User: I'm trying to learn what makes a minibinder better against the DUF7832 domain-containing protein from Enterobacterales. These are the two sequences I have.
Target: MSYDKAKYHFESVQKEGLDMIQAYVHSGFYLGWLIDNDLLDEEFADDCDEDIALFKRREITAPRLFQRLDGVLSEQDISEQGNAFTQSYFDFDTGSYLEDYQTYLVKDLPGVFHVKDSWENYHIAAEFISERYRRWLSRQANVISSDV
Starting binder: GPDLARDVARYDRLLEDALERYRRGELSADEAAERIAEIFERFERSPGVRLGNLREAYRLLAPVLRRLRRLGFDDYDDALWEVRRPRYRRYFR

Structure prediction before any mutation:
């Protein structure tokens, strides 16, 4: 099961006259954040270790890494904890990731596909994702404490 | 359960065979895509998957799903996107 695929956006990006990398930016930033927080599936991370190492050394951007990994953001590639958060926050049907993306990155731009692939934009994304993750972790801790 | 594990093992072998035949040149890309689509239709209708957890079924197939993706055979779950696409339109204009 997949949360998003870059191919779903190729037609829209092409119609906008944008570089095809722009189809990879919004989910690529989220993938980069998962990597920086050690939330990938262990076996998948091992399979992709060289490309992940390039990203961790900041030699490629998160959208470029996502493109190298065939542009599929998949439940199978994320850890159990990563999936629990991703289903709560990122999933376009139930979460608020795209609302935050609109608020902090798109702002006055024409739309999602106009957010540039840049380290500055990645760090903006990583900041609001991390804030959501911290709140989510706090809620999980309170539920566990209440059960005891 | 046991039915889910048995069905996953069966369909994992069928997918692996289709991919190997494609890599050897015995199937064209179109022939492989048709074969893979048929296998997923049968898998989703199988007793272990129908009565079990579809999410768990796909998790157990993770290694072959990654190979499918690497080779460009990643359309097996696209139907969900088409159902949900109208909900996302305000973001993906």
């Amino acid at each position: 099961m997949s949360y998003d695929k870059a191919k779903y956006h190729f037609e829209s990006v092409q119609k906008e006259g944008l570089d095809m990398i722009q189809a990879y930016v919004h989910s690529g930033f989220y993938l980069g954040w998962l990597i920086d927080n050690d939330l990938l599936d262990e076996e998948f991370a091992d399979d992709c270790d060289e490309d992940i190492a390039l990203f961790k050394r900041r030699e490629i951007t998160a959208p470029r890494l996502f493109q190298r990994l065939d542009g599929v953001l998949s439940e199978q590639d994320i850890s159990e904890q990563g999936n629990a958060f991703t289903q709560s926050y990122f999933d376009f049907d139930t979460g608020s990731y795209l609302e935050d993306y609109q608020t902090y990155l798109v702002k006055d731009l024409p739309g999602v596909f106009h957010v540039k692939d840049s380290w500055e934009n990645y760090h903006i994304a990583a900041e609001f994702i991390s804030e959501r993750y911290r709140r989510w972790l706090s809620r999980q801790a309170n539920v566990i404490s209440s059960d005891v | 359960g046991p039915d889910l594990a048995r069905d996953v093992a069966r369909y994992d072998r069928l997918l692996e065979d289709a991919l190997e035949r494609y890599r050897r040149g015995e199937l064209s890309a179109d022939e492989a895509a048709e074969r893979i689509a048929e296998i997923f239709e049968r898998f989703e209708r199988s007793p272990g998957v129908r009565l079990g957890n579809l999410r768990e079924a796909y998790r157990l197939l993770a290694p072959v799903l990654r190979r499918l993706r690497r080779l460009g055979f990643d359309d097996y779950d696209d139907a969900l996107w088409e159902v949900r696409r109208p909900r996302y339109r305000r973001y993906f204009r």
How does this design sit on the target?

Model: Mostly through its helices 4 and 5 and the loop between them. On helix 4, binder Arg55, Arg66 and Arg69 form salt bridges with acidic target residues, including Glu75 and Asp77. In the loop and at the start of helix 5, binder Asp77 and Asp78 pair with target Lys5, and Asp78 also with target Lys7. Further along, binder Trp81 lies against target Tyr8, His9 and Phe92, and binder Phe92 meets target His9, His26, Phe92, Leu98, Val112 and Phe113. The structures are computed, not measured, and so are the outcomes: each shift in binding reflects how a structure prediction model scores that variant's interface.

User: Take Tyr88Arg in helix 5 together with Phe92Leu near the end of the chain. How does that variant fare?

Model: It is computed to be strongly unfavorable, so the working design stays as it is. Tyr88 packs on target Phe92 and Asp93, while Phe92 has the broad nonpolar contact described above. The model gives no trustworthy placement for the variant, so its new contacts can't be read. Leucine's smaller, non-aromatic side chain probably fills the Phe92 site less well, but the two mutations can't be separated.

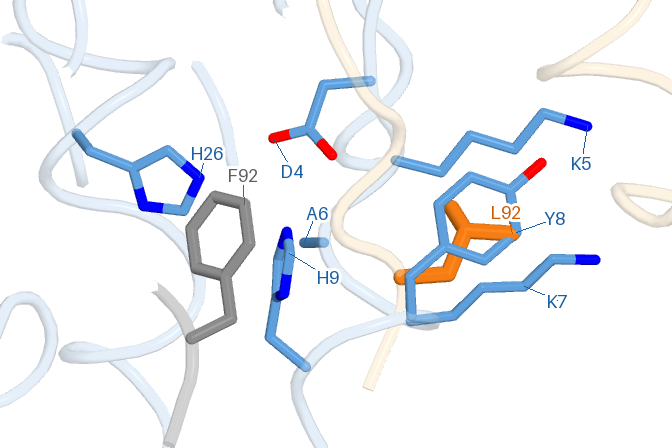
Close-up of Phe92Leu laid onto the earlier design's pose, with the old side chain gray, the new one orange and target residues, including Lys5, Tyr8, His9 and His26, blue. Here and below, any dashes link polar atoms that lie close in one sampled model; the description keeps to bonds found in a majority of the models.

User: What about Asp77Gln in the loop with Trp81Val in helix 5?

Model: This pair is predicted to be very harmful, and neither mutation is kept. Asp77 forms a salt bridge with target Lys5 and hydrogen bonds with target Ser2; Trp81 packs on target Tyr8, His9 and Phe92. The variant's pose is too uncertain to show what replaces them. A likely factor is that glutamine has no charge to offer Lys5, though valine's lost bulk may matter as much.

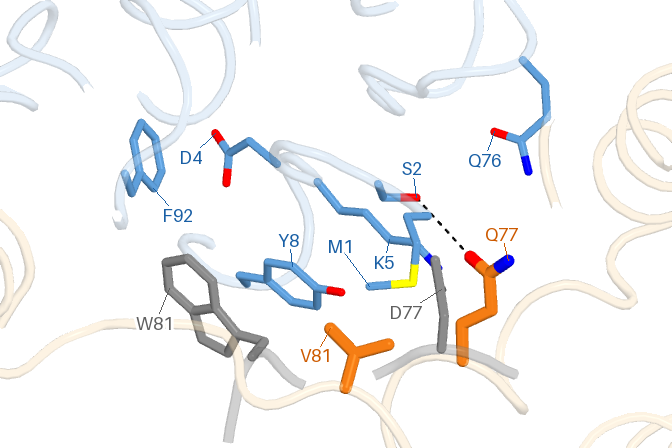
Close-up of Asp77Gln and Trp81Val with target Met1, Ser2, Lys5, Tyr8 and Phe92.

User: And Leu65Lys in helix 4 with Asp78Arg at the start of helix 5?

Model: Strongly unfavorable, by the computation, and the working design is unchanged. Leu65 packs on target Gln76. Asp78 has salt bridges with target Lys5 and Lys7 and a hydrogen bond to target Tyr8. The model can't dock the variant reliably, but arginine at 78 would presumably set positive charge against those two lysines.

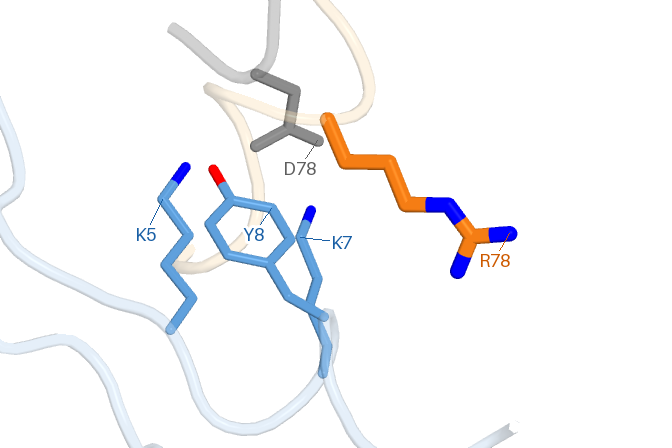
Close-up of Asp78Arg laid onto the earlier design's pose, with target Lys5, Lys7 and Tyr8.

User: Suppose Ala62Asp in helix 4 is combined with Phe92Leu.

Model: That variant is predicted to be very harmful and is set aside. Ala62 makes a small contact with target Gln76, and Phe92 has its wide nonpolar one. No dependable pose comes back, so the contacts don't say which mutation hurts more. Losing the aromatic ring at 92 is again a plausible contributor.

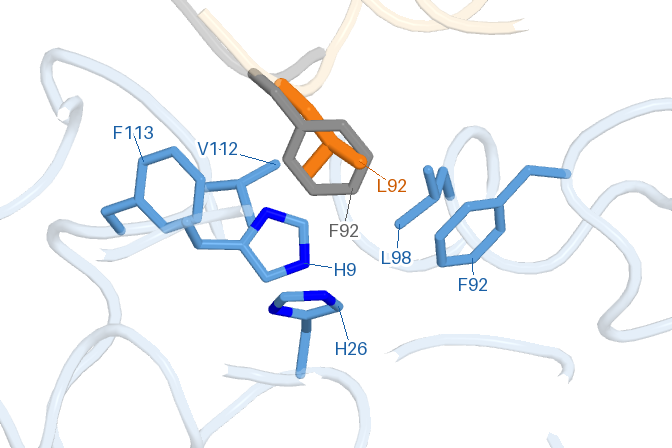
Close-up of Phe92Leu with target His9, His26, Phe92, Leu98, Val112 and Phe113.

User: How about two isoleucines in helix 4, Leu65Ile and Arg69Ile?

Model: They are computed to be unfavorable, though less severely than the pairs so far, and the working design stands. Arg69 packs on target Asp70 and Val72 and forms a salt bridge with target Asp77; Ile69 packs on target Met1 instead. Ile65 has no lasting contact with the target, and Ala62 loses its touch on target Gln76. The missing positive charge at 69 probably contributes, since isoleucine can't pair with an acid.

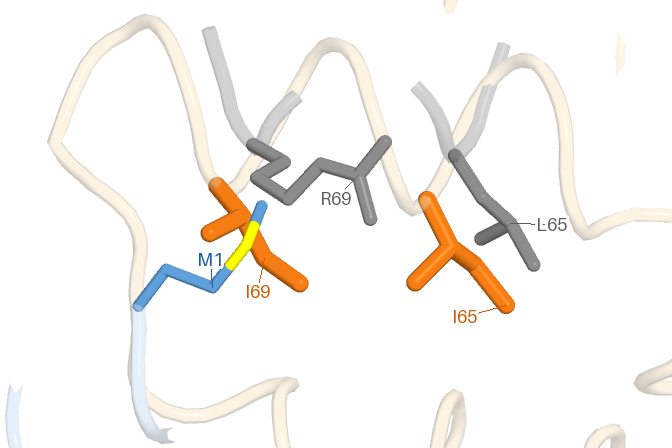
Close-up of Leu65Ile and Arg69Ile, the old binder laid onto the new pose, with target Met1.

User: Next, Ala62Glu in helix 4 and Asp77Asn in the loop?

Model: The model predicts this to be very harmful, so both residues stay as they were. Ala62 touches target Gln76, and Asp77 bonds with target Ser2 and Lys5. The variant's placement is unreliable. Asparagine is close to aspartate in size but uncharged, so the lost attraction to Lys5 may be part of the problem; Glu62 may be another.

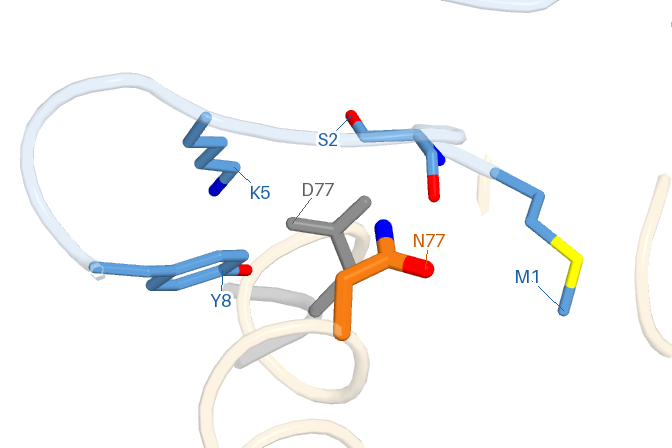
Close-up of Asp77Asn with target Met1, Ser2, Lys5 and Tyr8.

User: What happens with Arg55Gln in helix 4 plus Tyr88Thr in helix 5?

Model: A strongly unfavorable result is computed, and the working design doesn't change. Arg55 packs on target Glu75 and Gln87 and forms a salt bridge with Glu75, while Tyr88 packs on target Phe92 and Asp93. With no firm pose, the new contacts are unknown. Glutamine can't keep the charge pairing with Glu75, which may explain some of the loss.

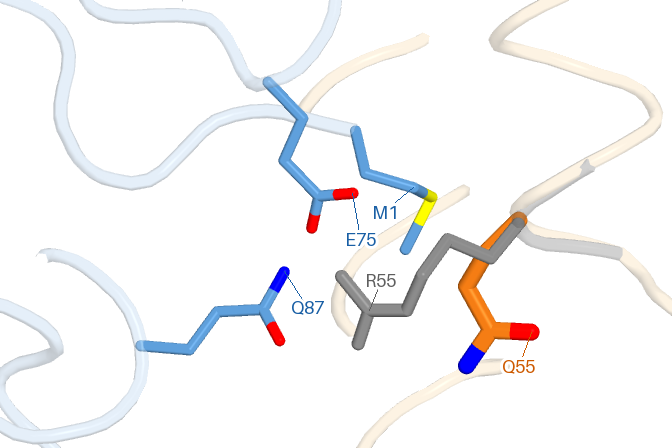
Close-up of Arg55Gln laid onto the earlier design's pose, with target Met1, Glu75 and Gln87.

User: Consider Asp74His in the loop and Arg93Gln at the chain's end.

Model: This variant is predicted to be helpful, and both mutations enter the working design. Asp74 has a salt bridge with target Lys7; His74 gives that up and packs on target Asp70 and Val72, while the backbone hydrogen bond to target Lys5 remains. Binder Arg69 also gains a salt bridge with target Asp70. One plausible reason is that histidine removes a negative charge near Asp70. Residue 93 only grazes target Glu16 before and after.

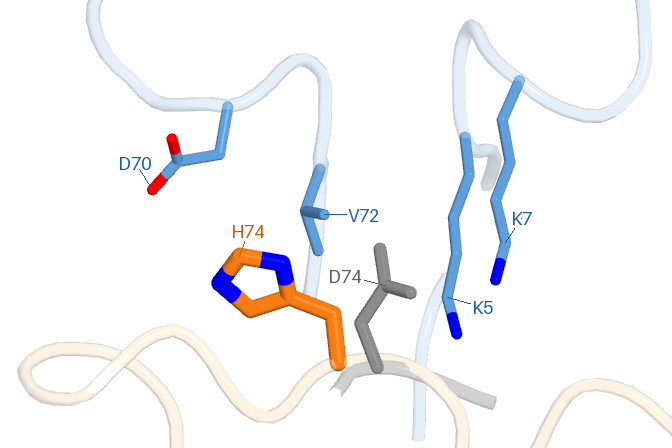
Close-up of Asp74His with target Lys5, Lys7, Asp70 and Val72.

User: On that updated design, what do Trp81Val and Tyr88Glu do, both in helix 5?

Model: Together they are computed to be strongly unfavorable, and neither is carried forward. Trp81 packs on target Tyr8, His9 and Phe92; Tyr88 packs on target Phe92 and Asp93. The model is unsure where the variant sits. Glutamate at 88 would likely be repelled by Asp93, but the smaller residue at 81 is an equally open explanation.

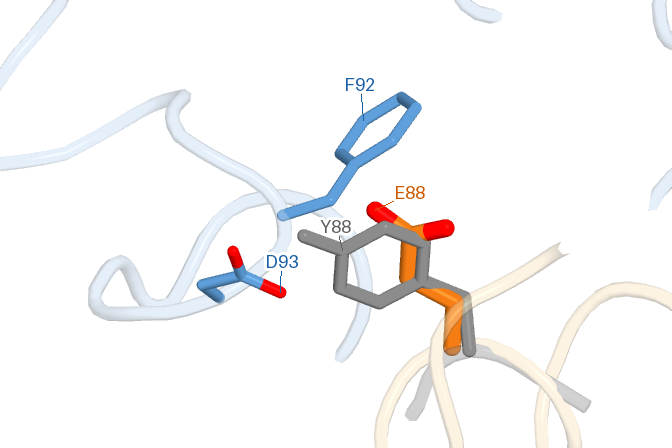
Close-up of Tyr88Glu with target Phe92 and Asp93.

User: And Arg55Tyr in helix 4 with Tyr91Met in helix 5?

Model: Very harmful, the model predicts, so the working design holds. Arg55 now has salt bridges with target Glu75 and Asp91, and Tyr55 replaces them with packing on target Met1. Met91 still packs on target Leu98, as Tyr91 does. The lost charge pairing at 55 is the clearer suspect, although other helix 4 contacts, such as Arg69 on target Phe44, vanish too.

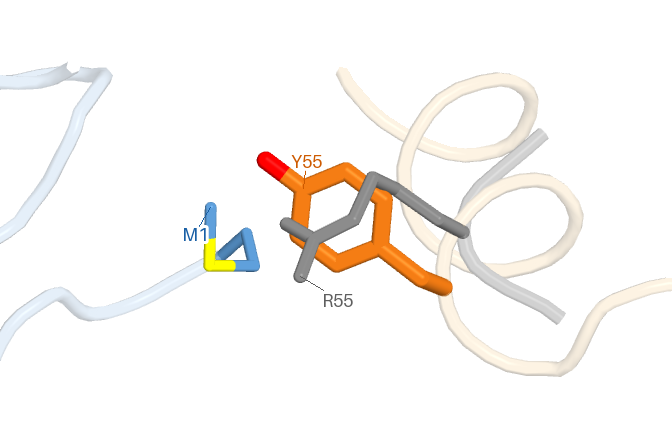
Close-up of Arg55Tyr, the old binder laid onto the new pose, with target Met1.

User: Now Arg70Lys in helix 4 and Tyr88Leu in helix 5?

Model: The pair is computed to be favorable, and the working design takes on both. Lys70 keeps the salt bridge with target Asp47 and adds one with target Glu43. Leu88 keeps its packing on target Phe92 but leaves Asp93. Elsewhere, binder Arg84 gains a hydrogen bond to the backbone of target Tyr3, and binder Arg90 a salt bridge with target Glu99. Leucine's nonpolar side chain may suit Phe92 well, but the pair doesn't show which mutation helps.

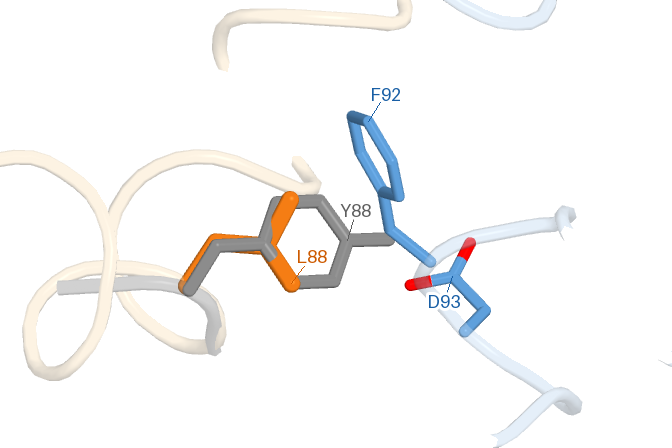
Close-up of Tyr88Leu with target Phe92 and Asp93.

User: What if Glu44Ala in helix 2 is paired with Leu88Tyr, which restores the earlier residue?

Model: That is predicted to be very harmful, and Leu88 stays. Residue 44 has no steady contact with the target either way. Tyr88 regains packing on target Asp93 as well as Phe92, yet the Arg84 bond to Tyr3 and the Arg90 salt bridge with Glu99 disappear. Those losses may outweigh the extra packing, but the contacts don't reveal what Glu44Ala contributes.

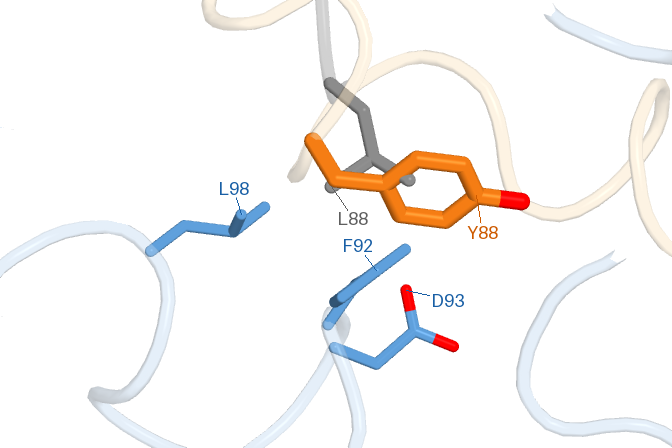
Close-up of Leu88Tyr with target Phe92, Asp93 and Leu98.

User: How does His74Asp do alongside Arg90Pro in helix 5?

Model: Strongly unfavorable, according to the model; both stay out. Asp74 recovers the salt bridge with target Lys7 but gives up packing on target Asp70 and Val72, and binder Arg69 loses its salt bridge with Asp70. Pro90 has no steady contact where Arg90 pairs with target Glu99. Proline also tends to disrupt helices, so it could account for much of the damage.

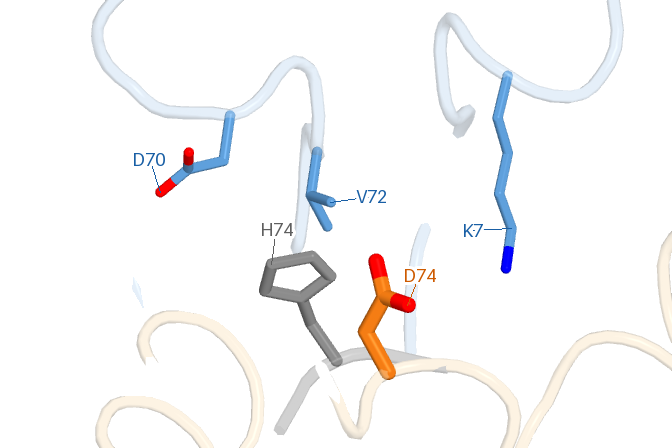
Close-up of His74Asp with target Lys7, Asp70 and Val72.

User: Try Lys70His in helix 4 with Phe92Ile.

Model: The computed effect is strongly unfavorable, and the working design remains. Lys70 has salt bridges with target Glu43 and Asp47, whereas His70 only brushes Asp47. Ile92 still packs on target His9, His26, Leu98 and Phe113 but no longer on Phe92 or Val112. The smaller, non-aromatic side chain probably covers less of this nonpolar area, with the weaker charge pairing at 70 as a second candidate.

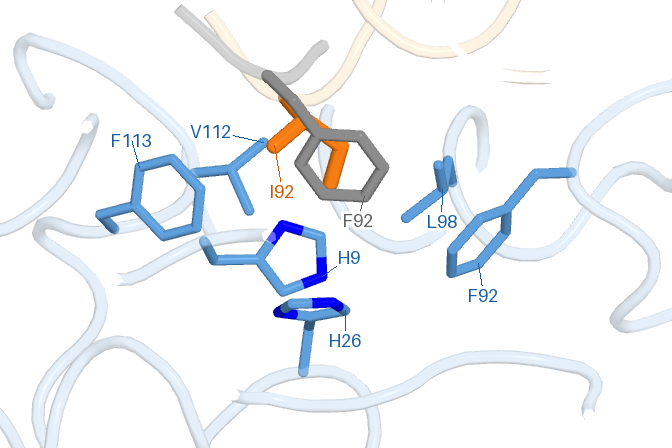
Close-up of Phe92Ile with target His9, His26, Phe92, Leu98, Val112 and Phe113.

User: And His74Asp again, this time with Glu34Ala in helix 2?

Model: This one is predicted to be harmful, though not drastically, and His74 is retained. Residue 34 has no steady target contact before or after. Asp74 again trades packing on target Asp70 and Val72 for a salt bridge with Lys7, and Arg69 loses its pairing with Asp70. Repulsion between Asp74 and target Asp70 is a reasonable guess. Binder Arg66 does gain a salt bridge with target Asp77, so the contact changes are mixed.

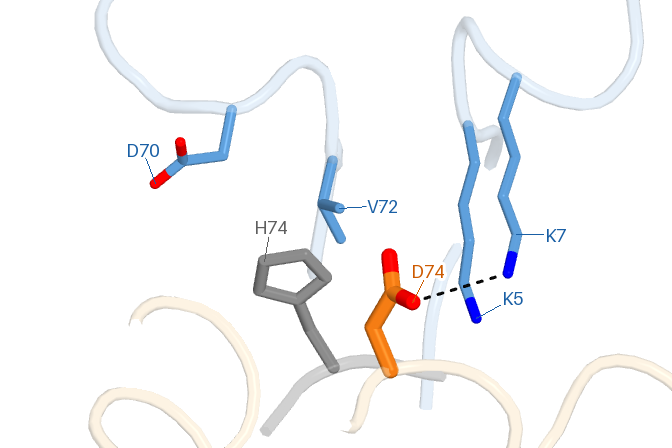
Close-up of His74Asp with target Lys5, Lys7, Asp70 and Val72.

User: What about Leu54Ile in helix 4 with Leu88Tyr?

Model: It is computed to be unfavorable, and both leucines stay. Leu54 only skims target Met1, and Ile54 has no steady contact. Tyr88 packs on target Phe92, just as Leu88 does, but Arg90's salt bridge with target Glu99 is lost, as is residue 93's backbone hydrogen bond to target Ser12. Contacts at 88 alone don't explain the drop; the losses nearby may.

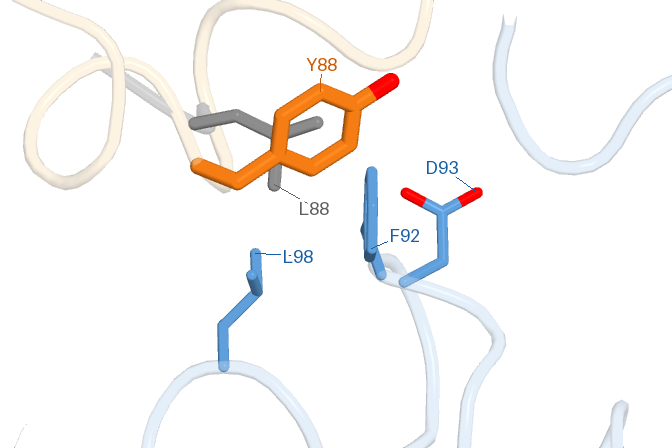
Close-up of Leu88Tyr with target Phe92, Asp93 and Leu98.

User: Then Asp77Tyr in the loop and Arg85Val in helix 5?

Model: The prediction is very harmful, and the working design keeps Asp77 and Arg85. Asp77 bonds with target Ser2 and Lys5, while Arg85 makes only slight contact with target Tyr8. The variant has no reliable pose. Tyrosine is bulky and lacks the negative charge that suits Lys5, which makes 77 the likelier source of trouble.

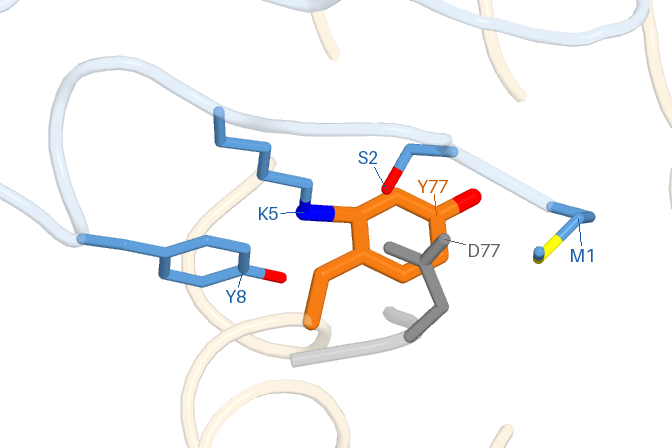
Close-up of Asp77Tyr with target Met1, Ser2, Lys5 and Tyr8.

User: And Leu51Pro in helix 3 with Trp81Arg in helix 5?

Model: Together they are computed to be strongly unfavorable, and neither is adopted. Leu51 doesn't steadily touch the target, but proline there may disturb the helix. Trp81 packs on target Tyr8, His9 and Phe92. The pose is too doubtful to divide the blame.

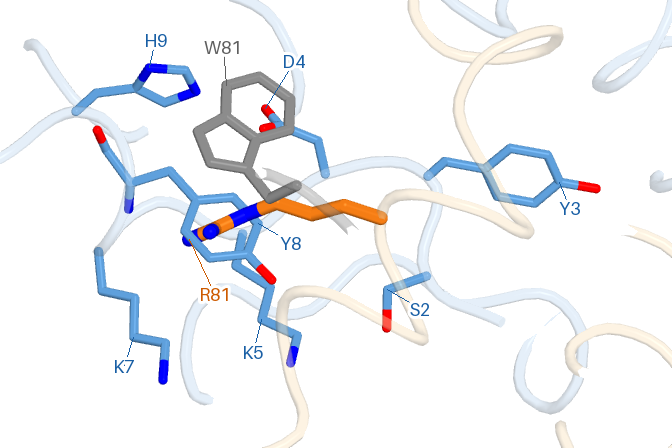
Close-up of Trp81Arg laid onto the earlier design's pose, with target Lys5, Lys7, Tyr8 and His9.

User: Which design comes out best overall?

Model: The one carrying Asp74His, Arg93Gln, Arg70Lys and Tyr88Leu. It is predicted to be far better than the start, with a confidently modelled interface. Whether it really binds is unknown.
Best design: GPDLARDVARYDRLLEDALERYRRGELSADEAAERIAEIFERFERSPGVRLGNLREAYRLLAPVLRRLRKLGFHDYDDALWEVRRPRLRRYFQ

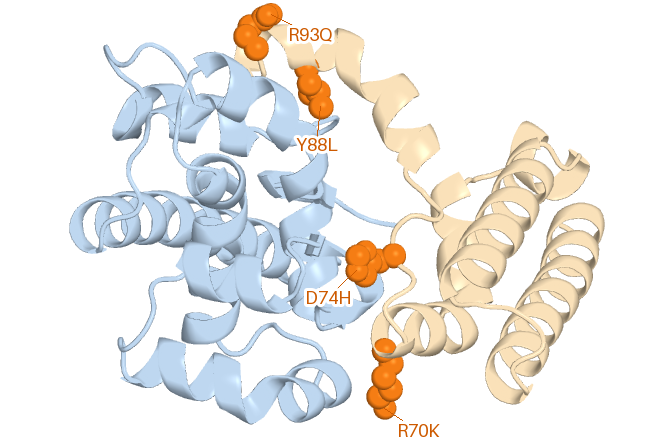
The whole final complex, with the target pale blue, the binder pale orange and the side chains that differ from the start shown as orange spheres.

User: So what does this target want from a binder?

Model: The predictions favor three kinds of chemistry, with the caution that every variant joins two mutations. First, nonpolar bulk: Phe92 and Trp81 cover target residues such as His9 and Phe92, and every variant that replaces either one is predicted to be very harmful. At 88, leucine looks better than tyrosine in all three comparisons, while variants with arginine, threonine or glutamate there do badly.

Second, matched charge. Asp77 and Asp78 suit target Lys5, with Lys7 also facing Asp78; glutamine, asparagine or tyrosine at 77, or arginine at 78, appears only in strongly unfavorable variants. On helix 4, basic residues at 55, 69 and 70 suit target acids such as Glu75, Asp70 and Asp47, and helix 5 adds Arg84, Arg87 and Arg90.

Third, His74 is favored over aspartate in all three comparisons, even though aspartate can pair with target Lys7. The things to avoid are shrinking the large nonpolar residues, removing or reversing those charges, and putting proline in the helices. Acids at 62 and lysine at 65 also look risky, but their partner mutations leave that unsettled.